A tyrosine on one of the target's helices is the landmark of this site, with a glutamate nearby and an aromatic-rich loop alongside. The target is a tetratricopeptide repeat protein from Lysinibacillus, and the binder is a nanobody. Every structure and outcome here is a model's prediction, untested by experiment.

Target sequence: MKNKAIDTMISGLKEPLTDLEKSSAFIYIGQLYVDLKEYNKASEYFHKGLKIVEHQEFYFSPNFSKIIKIFIKNEELEKATYWLENFKRRIPFDKKFSKTR

Starting nanobody: QVQLVESGGGVVQAGGSLRLSCAASGSTDGILRMAWYRQAPGNVRRLVAAIVMLIPKKNYEDSVRGRFTISRDNAENTVSLQMNSLKPEDTAIYYCNVKSLKSPGLGAESSWGQGTQVTVSS

The two are predicted to dock like this:
């Protein structure tokens, strides 16, 4: 059921979406994979989503800390470090990024 | 489907303020973006402000930048539009819009509220 819903949502990504909207869709799909305990797939979608917007301005969300925890749980420490450093560079724009771990 | 309920419209003098609110209910998982559009008489519906949800970012039409603020309420699928320093040219029907990924078979789509009238008198 959830896997079929996720596949349908992936095909829905063919709609014209901005980079931020597409990134949000990948993050949502990653969250669905976390619910299914498919952490490799969750990590893949989180990374792809963040890569789309890695050089764009955006605000902090508590979901970013959850994403880092998934990278660590999946033993992807280089990926966790990469995104922690990206988020740290955003602190002058939004001080809430200091909350990511 | 997502159901949208707008509130907060009304009549106000130029220079005044209003706060619009839009609450999303129903199938609210997968919401990518919430937005306010407006339509003045005889014109097309135009974007006023938008907020992207999971990668949070706000966008504004140039004519409202610095006067209007879009914000998301905590823990809710509710978006608000604080409208300050209102001008007669802000008079329009304001519509809430949600772009979302839907359950199987539906793909990505937009949902619209019924609109709320904002009238700014001189």
């Amino acid at each position: 059921m959830k896997n079929k819903a996720i596949d349908t949502m992936i095909s829905g990504l063919k709609e014209p979406l901005t980079d931020l909207e597409k990134s949000s869709a990948f993050i949502y799909i990653g969250q669905l994979y976390v619910d299914l305990k498919e952490y490799n797939k969750a990590s893949e979608y989180f990374h792809k989503g963040l890569k789309i917007v890695e050089h764009q301005e955006f605000y902090f969300s508590p979901n970013f800390s959850k994403i880092i925890k998934i990278f660590i749980k999946n033993e992807e420490l280089e990926k966790a470090t990469y995104w922690l450093e990206n988020f740290k560079r955003r602190i002058p724009f939004d001080k809430k990024f200091s909350k990511t771990r | 489907q997502v159901q949208l309920v707008e509130s907060g419209g009304g009549v106000v003098q130029a220079g005044g303020s209003l706060r619009l609110s839009c609450a999303a209910s129903g199938s609210t998982d997968g919401i990518l973006r919430m937005a306010w559009y407006r339509q003045a008489p005889g014109n097309v519906r135009r974007l006023v402000a938008a907020i992207v949800m999971l990668i949070p970012k706000k966008n504004y039409e140039d004519s409202v930048r610095g006067r209007f603020t879009i914000s998301r309420d905590n823990a809710e699928n509710t978006v608000s539009l604080q409208m300050n320093s209102l001008k007669p040219e802000d008079t329009a029907i304001y519509y809430c819009n949600v772009k979302s990924l839907k359950s199987p078979g539906l793909g990505a789509e937009s949902s619209w509220g019924q609109g709320t009238q904002v009238t700014v008198s001189s």

Numbering is sequential along each chain, with no antibody scheme. Each round mutates the current lead, initially the starting nanobody.

## Round 1

With G to R at position 30, L to I at 101, S to E at 103 and L to W at 106, predicted affinity decreases. R30 leans on target Y28, but I101 loses target M9, and neither E103 nor W106 finds a lasting partner. No single mutation can be blamed.

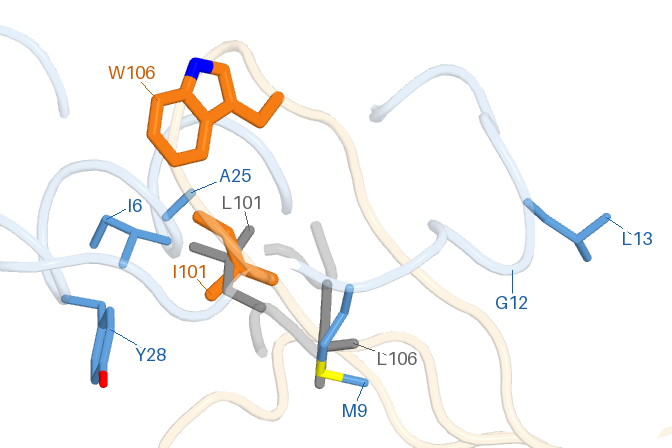
L to I at 101 and L to W at 106 near target M9, A25 and Y28, with old side chains gray, new ones orange and target residues blue. Throughout, dashed lines are the polar contacts of just the one model drawn; the text follows the consensus of the predictions, so the two can differ.

## Round 2

With D to G at position 29, V to L at 52, L to N at 54 and L to M at 101, the modelled binder appears to bind far less tightly. The original residues cover target L20, Y28 and their neighbors; the variant cannot be placed reliably, so its contacts are unknown.

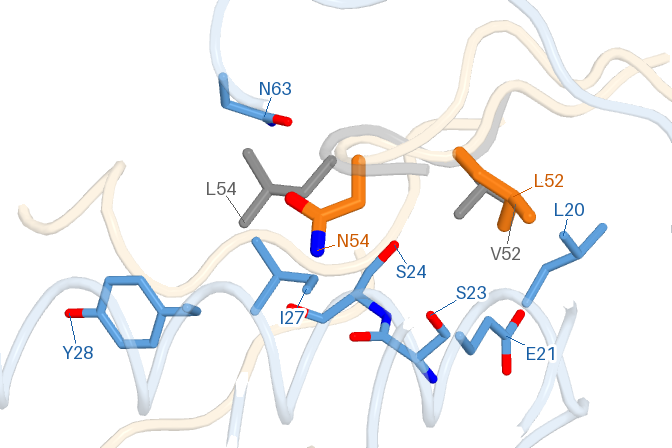
L to N at 54 and V to L at 52, overlaid on the lead's pose near target L20 and Y28.

## Round 3

Applied to the current lead, D to H at position 29, V to A at 52, L to T at 54 and P to L at 56 strongly disfavor predicted binding. In the lead, L54 rests on target I27 and Y28, and P56 on target Y59. Reshaping both may spoil the fit, but no dependable pose emerges.

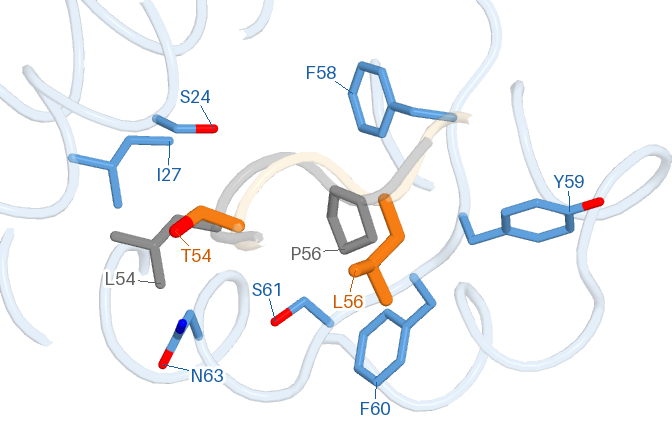
L to T at 54 and P to L at 56 near target I27 and Y59.

## Round 4

The variant with L to E at position 101 is predicted to perform far worse than the current lead. L101 sits against target M9, A25 and Y28. The variant has no trustworthy pose, plausibly because burying a carboxylate in that nonpolar patch is costly.

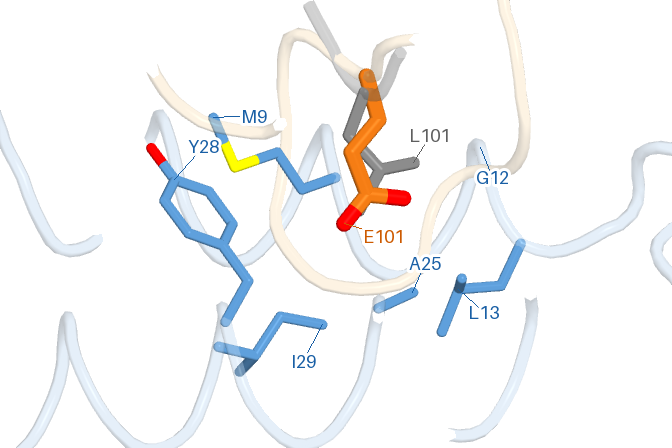
L to E at 101, overlaid on the lead's pose near target M9, A25 and Y28.

## Round 5

Given D to S at position 29, L to F at 54, I to V at 55 and G to P at 107, affinity is expected to fall sharply. The binder docks differently: positions 54 and 55 leave the surface around target I27, V55 moves to target T18, and S29 hydrogen-bonds to target E57.

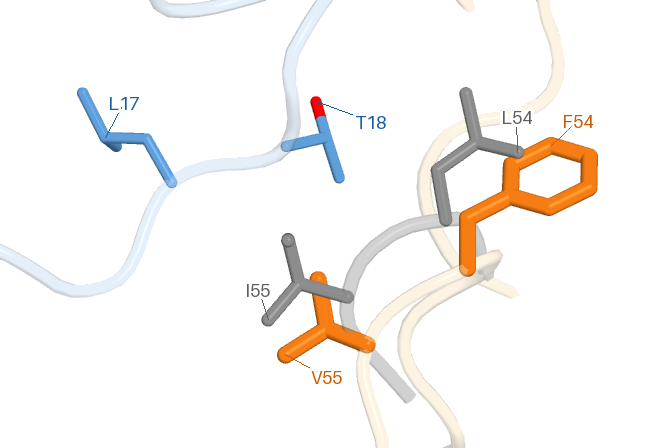
I to V at 55 and L to F at 54 near target L17 and T18, with the lead overlaid on the new pose.

## Round 6

With G to I at position 30, L to T at 32, L to A at 54 and G to S at 105, modelled binding appears much weaker. A54 still touches target S24, I27 and Y28, but T32 trades target S24 for E21, and binder L101 loses target M9. The smaller side chains may fill the interface less well.

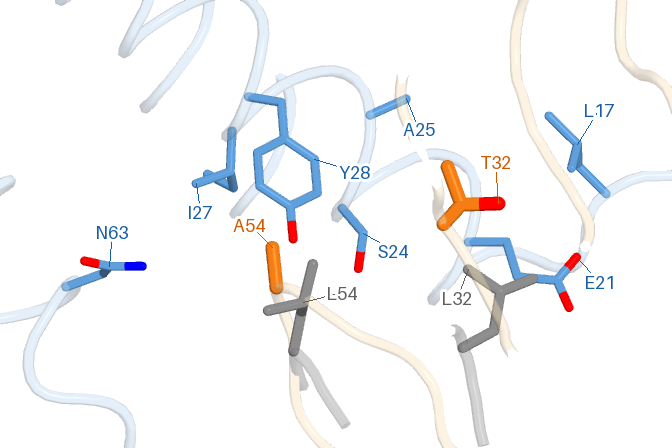
L to A at 54 and L to T at 32 near target E21, S24 and Y28.

## Round 7

A to V at position 108 is roughly binding-neutral in the prediction and is not kept. The alanine only grazes target G12, whereas valine reaches target E15 and L17. Meanwhile, binder K57 stops packing against target E57.

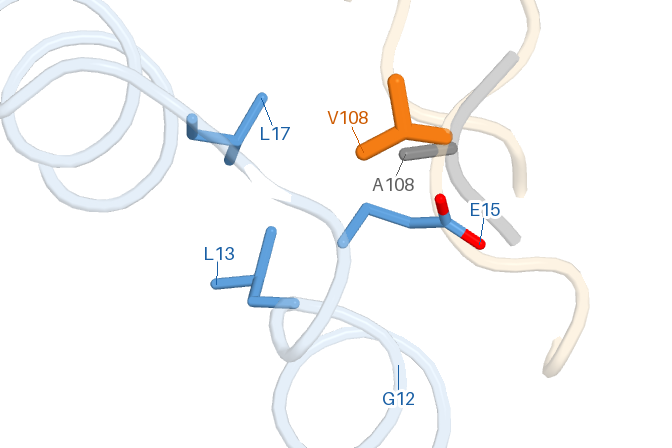
A to V at 108 near target G12, E15 and L17.

## Round 8

The variant with D to M at position 29, V to W at 52, L to F at 54 and S to Y at 103 fares far worse in the model. No reliable pose results. Aromatic rings may be too bulky where V52 and L54 meet target L20 and S24.

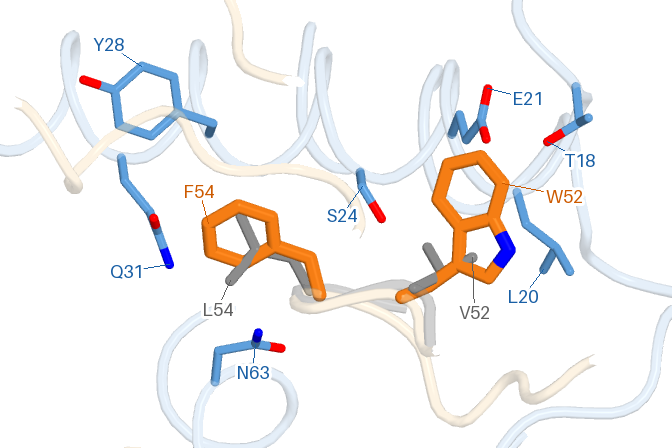
L to F at 54 and V to W at 52, overlaid on the lead's pose near target L20 and S24.

## Round 9

After I to K at position 55, predicted affinity drops steeply. I55 nestles among target L20, S23, I27, F58 and F64. This largely hydrophobic pocket probably cannot accommodate a charge, and the variant finds no convincing placement.

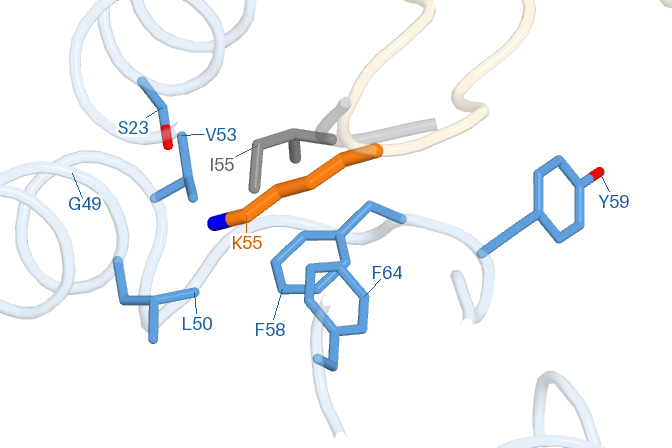
I to K at 55, overlaid on the lead's pose near target F58 and F64.

## Round 10

With D to I at position 29, V to H at 52, K to Y at 57 and G to Y at 107, the modelled binder appears to hold far less tightly. The pose shifts, position 29 leaves target Y28, and positions 52 and 57 lose target L20. The cause cannot be narrowed to one mutation.

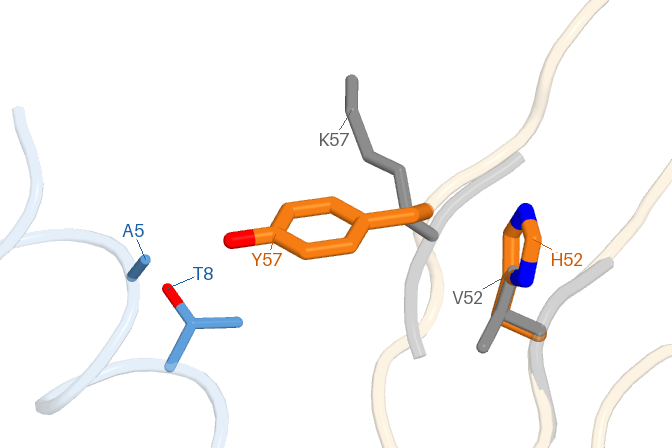
K to Y at 57 and V to H at 52, with target A5 and T8 and the lead overlaid on the new pose.

## Round 11

Together, L to Q at position 32, K to R at 102, L to G at 106 and G to N at 107 strongly disfavor computed binding. Q32 loses the leucine's packing on target S24 and A25. The binder settles differently, and new backbone hydrogen bonds, from R102 to target Y59 and G106 to target Y28, apparently fail to compensate.

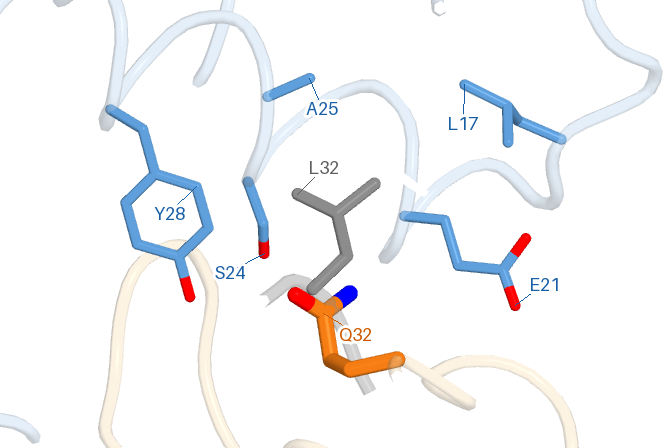
L to Q at 32 near target E21, S24 and A25.

## Round 12

The variant with L to P at position 32, S to T at 103, G to A at 105 and A to Y at 108 is predicted to perform far worse. Its pose is uncertain. Of the replaced residues, only L32 packs firmly, against target S24 and A25, so proline distorting CDR1 is a plausible cause.

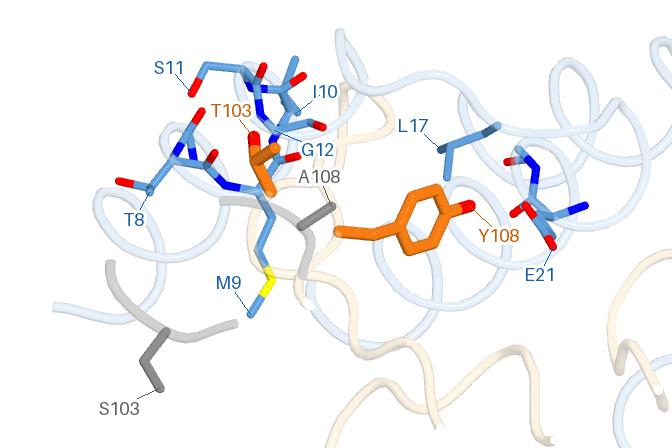
A to Y at 108 and S to T at 103, overlaid on the lead's pose near target M9 and G12.

## Round 13

With K to S at position 57, affinity is expected to increase, and this variant becomes the current lead. Serine keeps the contact with target L20 but gives up the salt bridge to target E57. The contacts do not explain the gain, though they suggest that the bridge is dispensable.

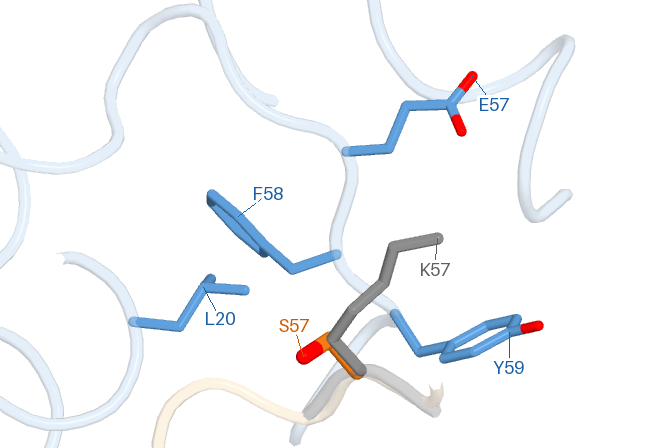
K to S at 57 near target L20 and E57.

## Round 14

With V to T at position 52, L to Q at 54, G to K at 107 and A to V at 108, the modelled binder appears to bind more tightly. All four mutations join S57 in the current lead.

T52 retains target L20 but releases E21. Q54 still lies along target S24, I27 and Y28, without the backbone hydrogen bond to S24. V108 now packs against target I10, L13 and L17, while binder K99 reaches target L13, binder L106 reaches target I29, and binder D29 hydrogen-bonds to target Y28. Broader hydrophobic packing by CDR3 may explain the gain, although V108 alone is neutral in round 7.

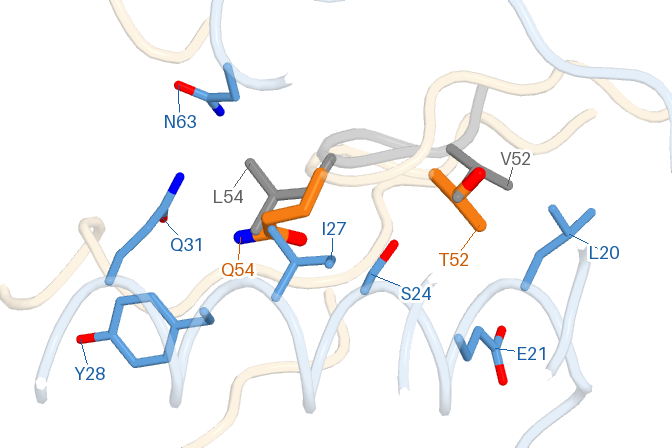
L to Q at 54 and V to T at 52 near target L20, S24 and Y28.

## Round 15

Applied to the current lead, I to V at position 55 is about neutral for predicted binding, and isoleucine stays. Valine loses target L20, I27 and V53 but keeps S23, F58, F64 and the backbone hydrogen bond to S24. A shorter hydrophobic side chain seems sufficient here.

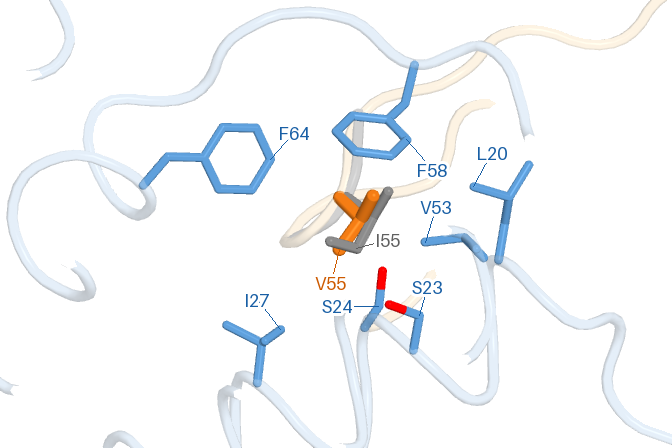
I to V at 55 near target S23, F58 and F64.

## Round 16

The variant with G to I at position 30, R to K at 33, M to L at 53 and L to F at 106 performs far worse in the model. K33 preserves the salt bridge to target E21, and F106 still meets target I29. I30 now presses on target Y28, which loses its hydrogen bond with binder D29 and its packing with binder L101, perhaps through crowding.

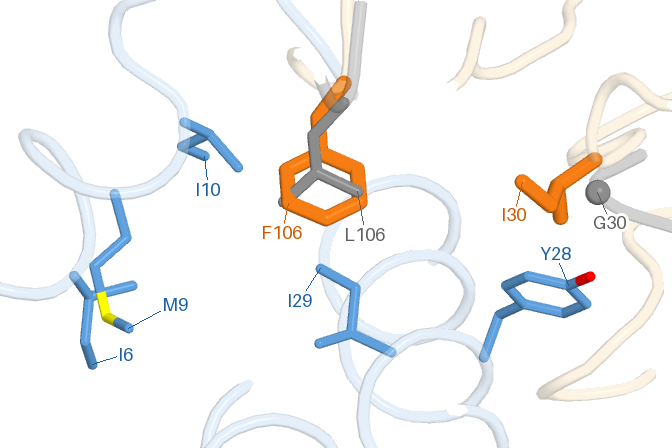
L to F at 106 and G to I at 30 near target Y28 and I29.

## Round 17

After K to R at position 107, predicted affinity stays about level, and the lead is unchanged. Lysine merely brushes target M9 and arginine has no stable partner, so this swap probably lies too far out to matter.

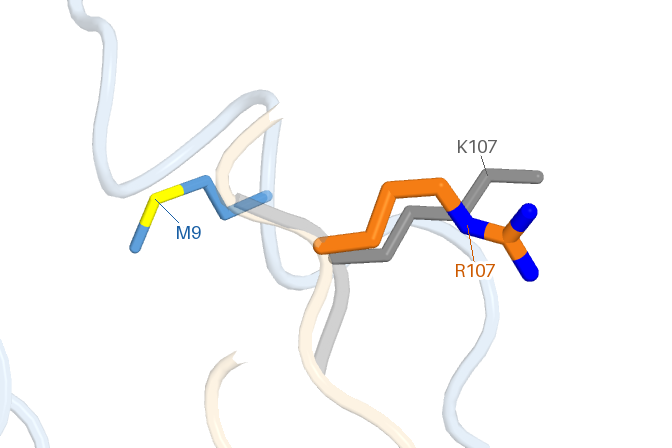
K to R at 107 near target M9.

## Round 18

With P to G at position 56, modelled binding appears far weaker. Glycine keeps the backbone hydrogen bond to target Y59 but loses the ring's packing against Y59 and S61. Binder Q54 gains a hydrogen bond to target N63, while binder D29 loses its own to target Y28. Proline probably supplies both packing and loop rigidity.

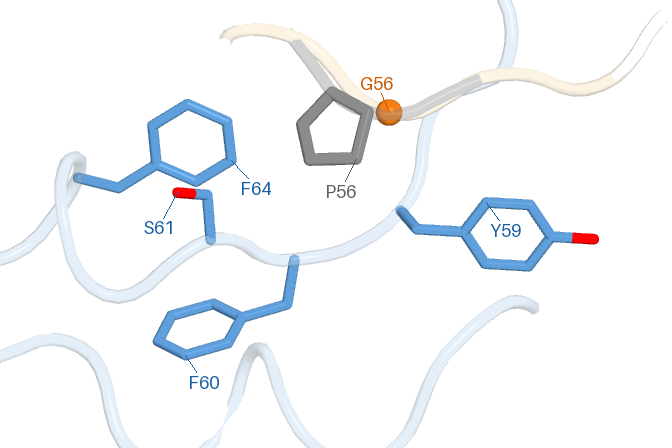
P to G at 56 near target Y59 and S61.

## Round 19

Combined, D to F at position 29, P to L at 56, K to L at 99 and G to L at 105 strongly disfavor predicted binding. F29 packs against target Y28 and L32 but forfeits the hydrogen bond, L56 loses target S61, and L99 cannot form the salt bridge to target E21. Added hydrophobic surface seems a poor substitute for those interactions.

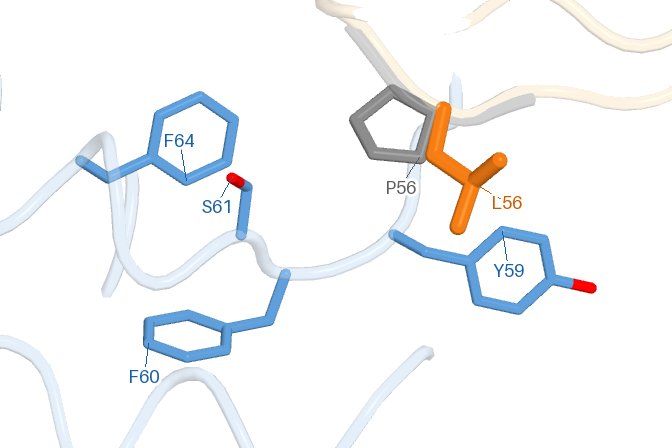
P to L at 56 near target Y59 and S61.

## What the predictions favor

The best design overall comes from round 14. It carries V to T at position 52, L to Q at 54, K to S at 57, G to K at 107 and A to V at 108.

Final nanobody: QVQLVESGGGVVQAGGSLRLSCAASGSTDGILRMAWYRQAPGNVRRLVAAITMQIPSKNYEDSVRGRFTISRDNAENTVSLQMNSLKPEDTAIYYCNVKSLKSPGLKVESSWGQGTQVTVSS

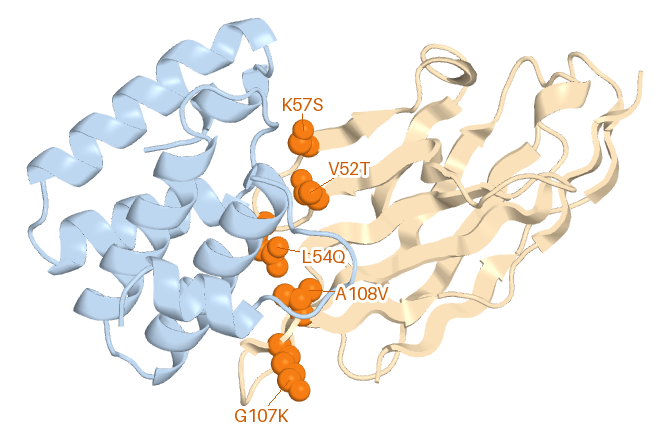
The final complex, with the target pale blue, the binder pale orange and mutated side chains as orange spheres.

Single mutations give the clearest guidance. The predictions favor isoleucine or valine at binder position 55 against target F58 and F64, proline at 56 against target Y59, serine over lysine at 57, and leucine at 101 against target A25 and Y28.

Evidence from combined mutations is less direct. It supports keeping binder L32 on target S24 and A25, binder D29 hydrogen-bonded to target Y28, and aliphatic side chains at 106 and 108 over target I29, I10, L13 and L17. Binder R33 and K99 supply positive charges for target E21, though neither is tested alone. T52 and Q54 show that uncharged polar residues can fit where packing is preserved.

The predictions argue against lysine at 55, glutamate at 101 and glycine at 56. More tentatively, avoid other charges at 55 and 101, aromatics at 52 and 54, and bulky replacements for G30 beside the target's tyrosine Y28.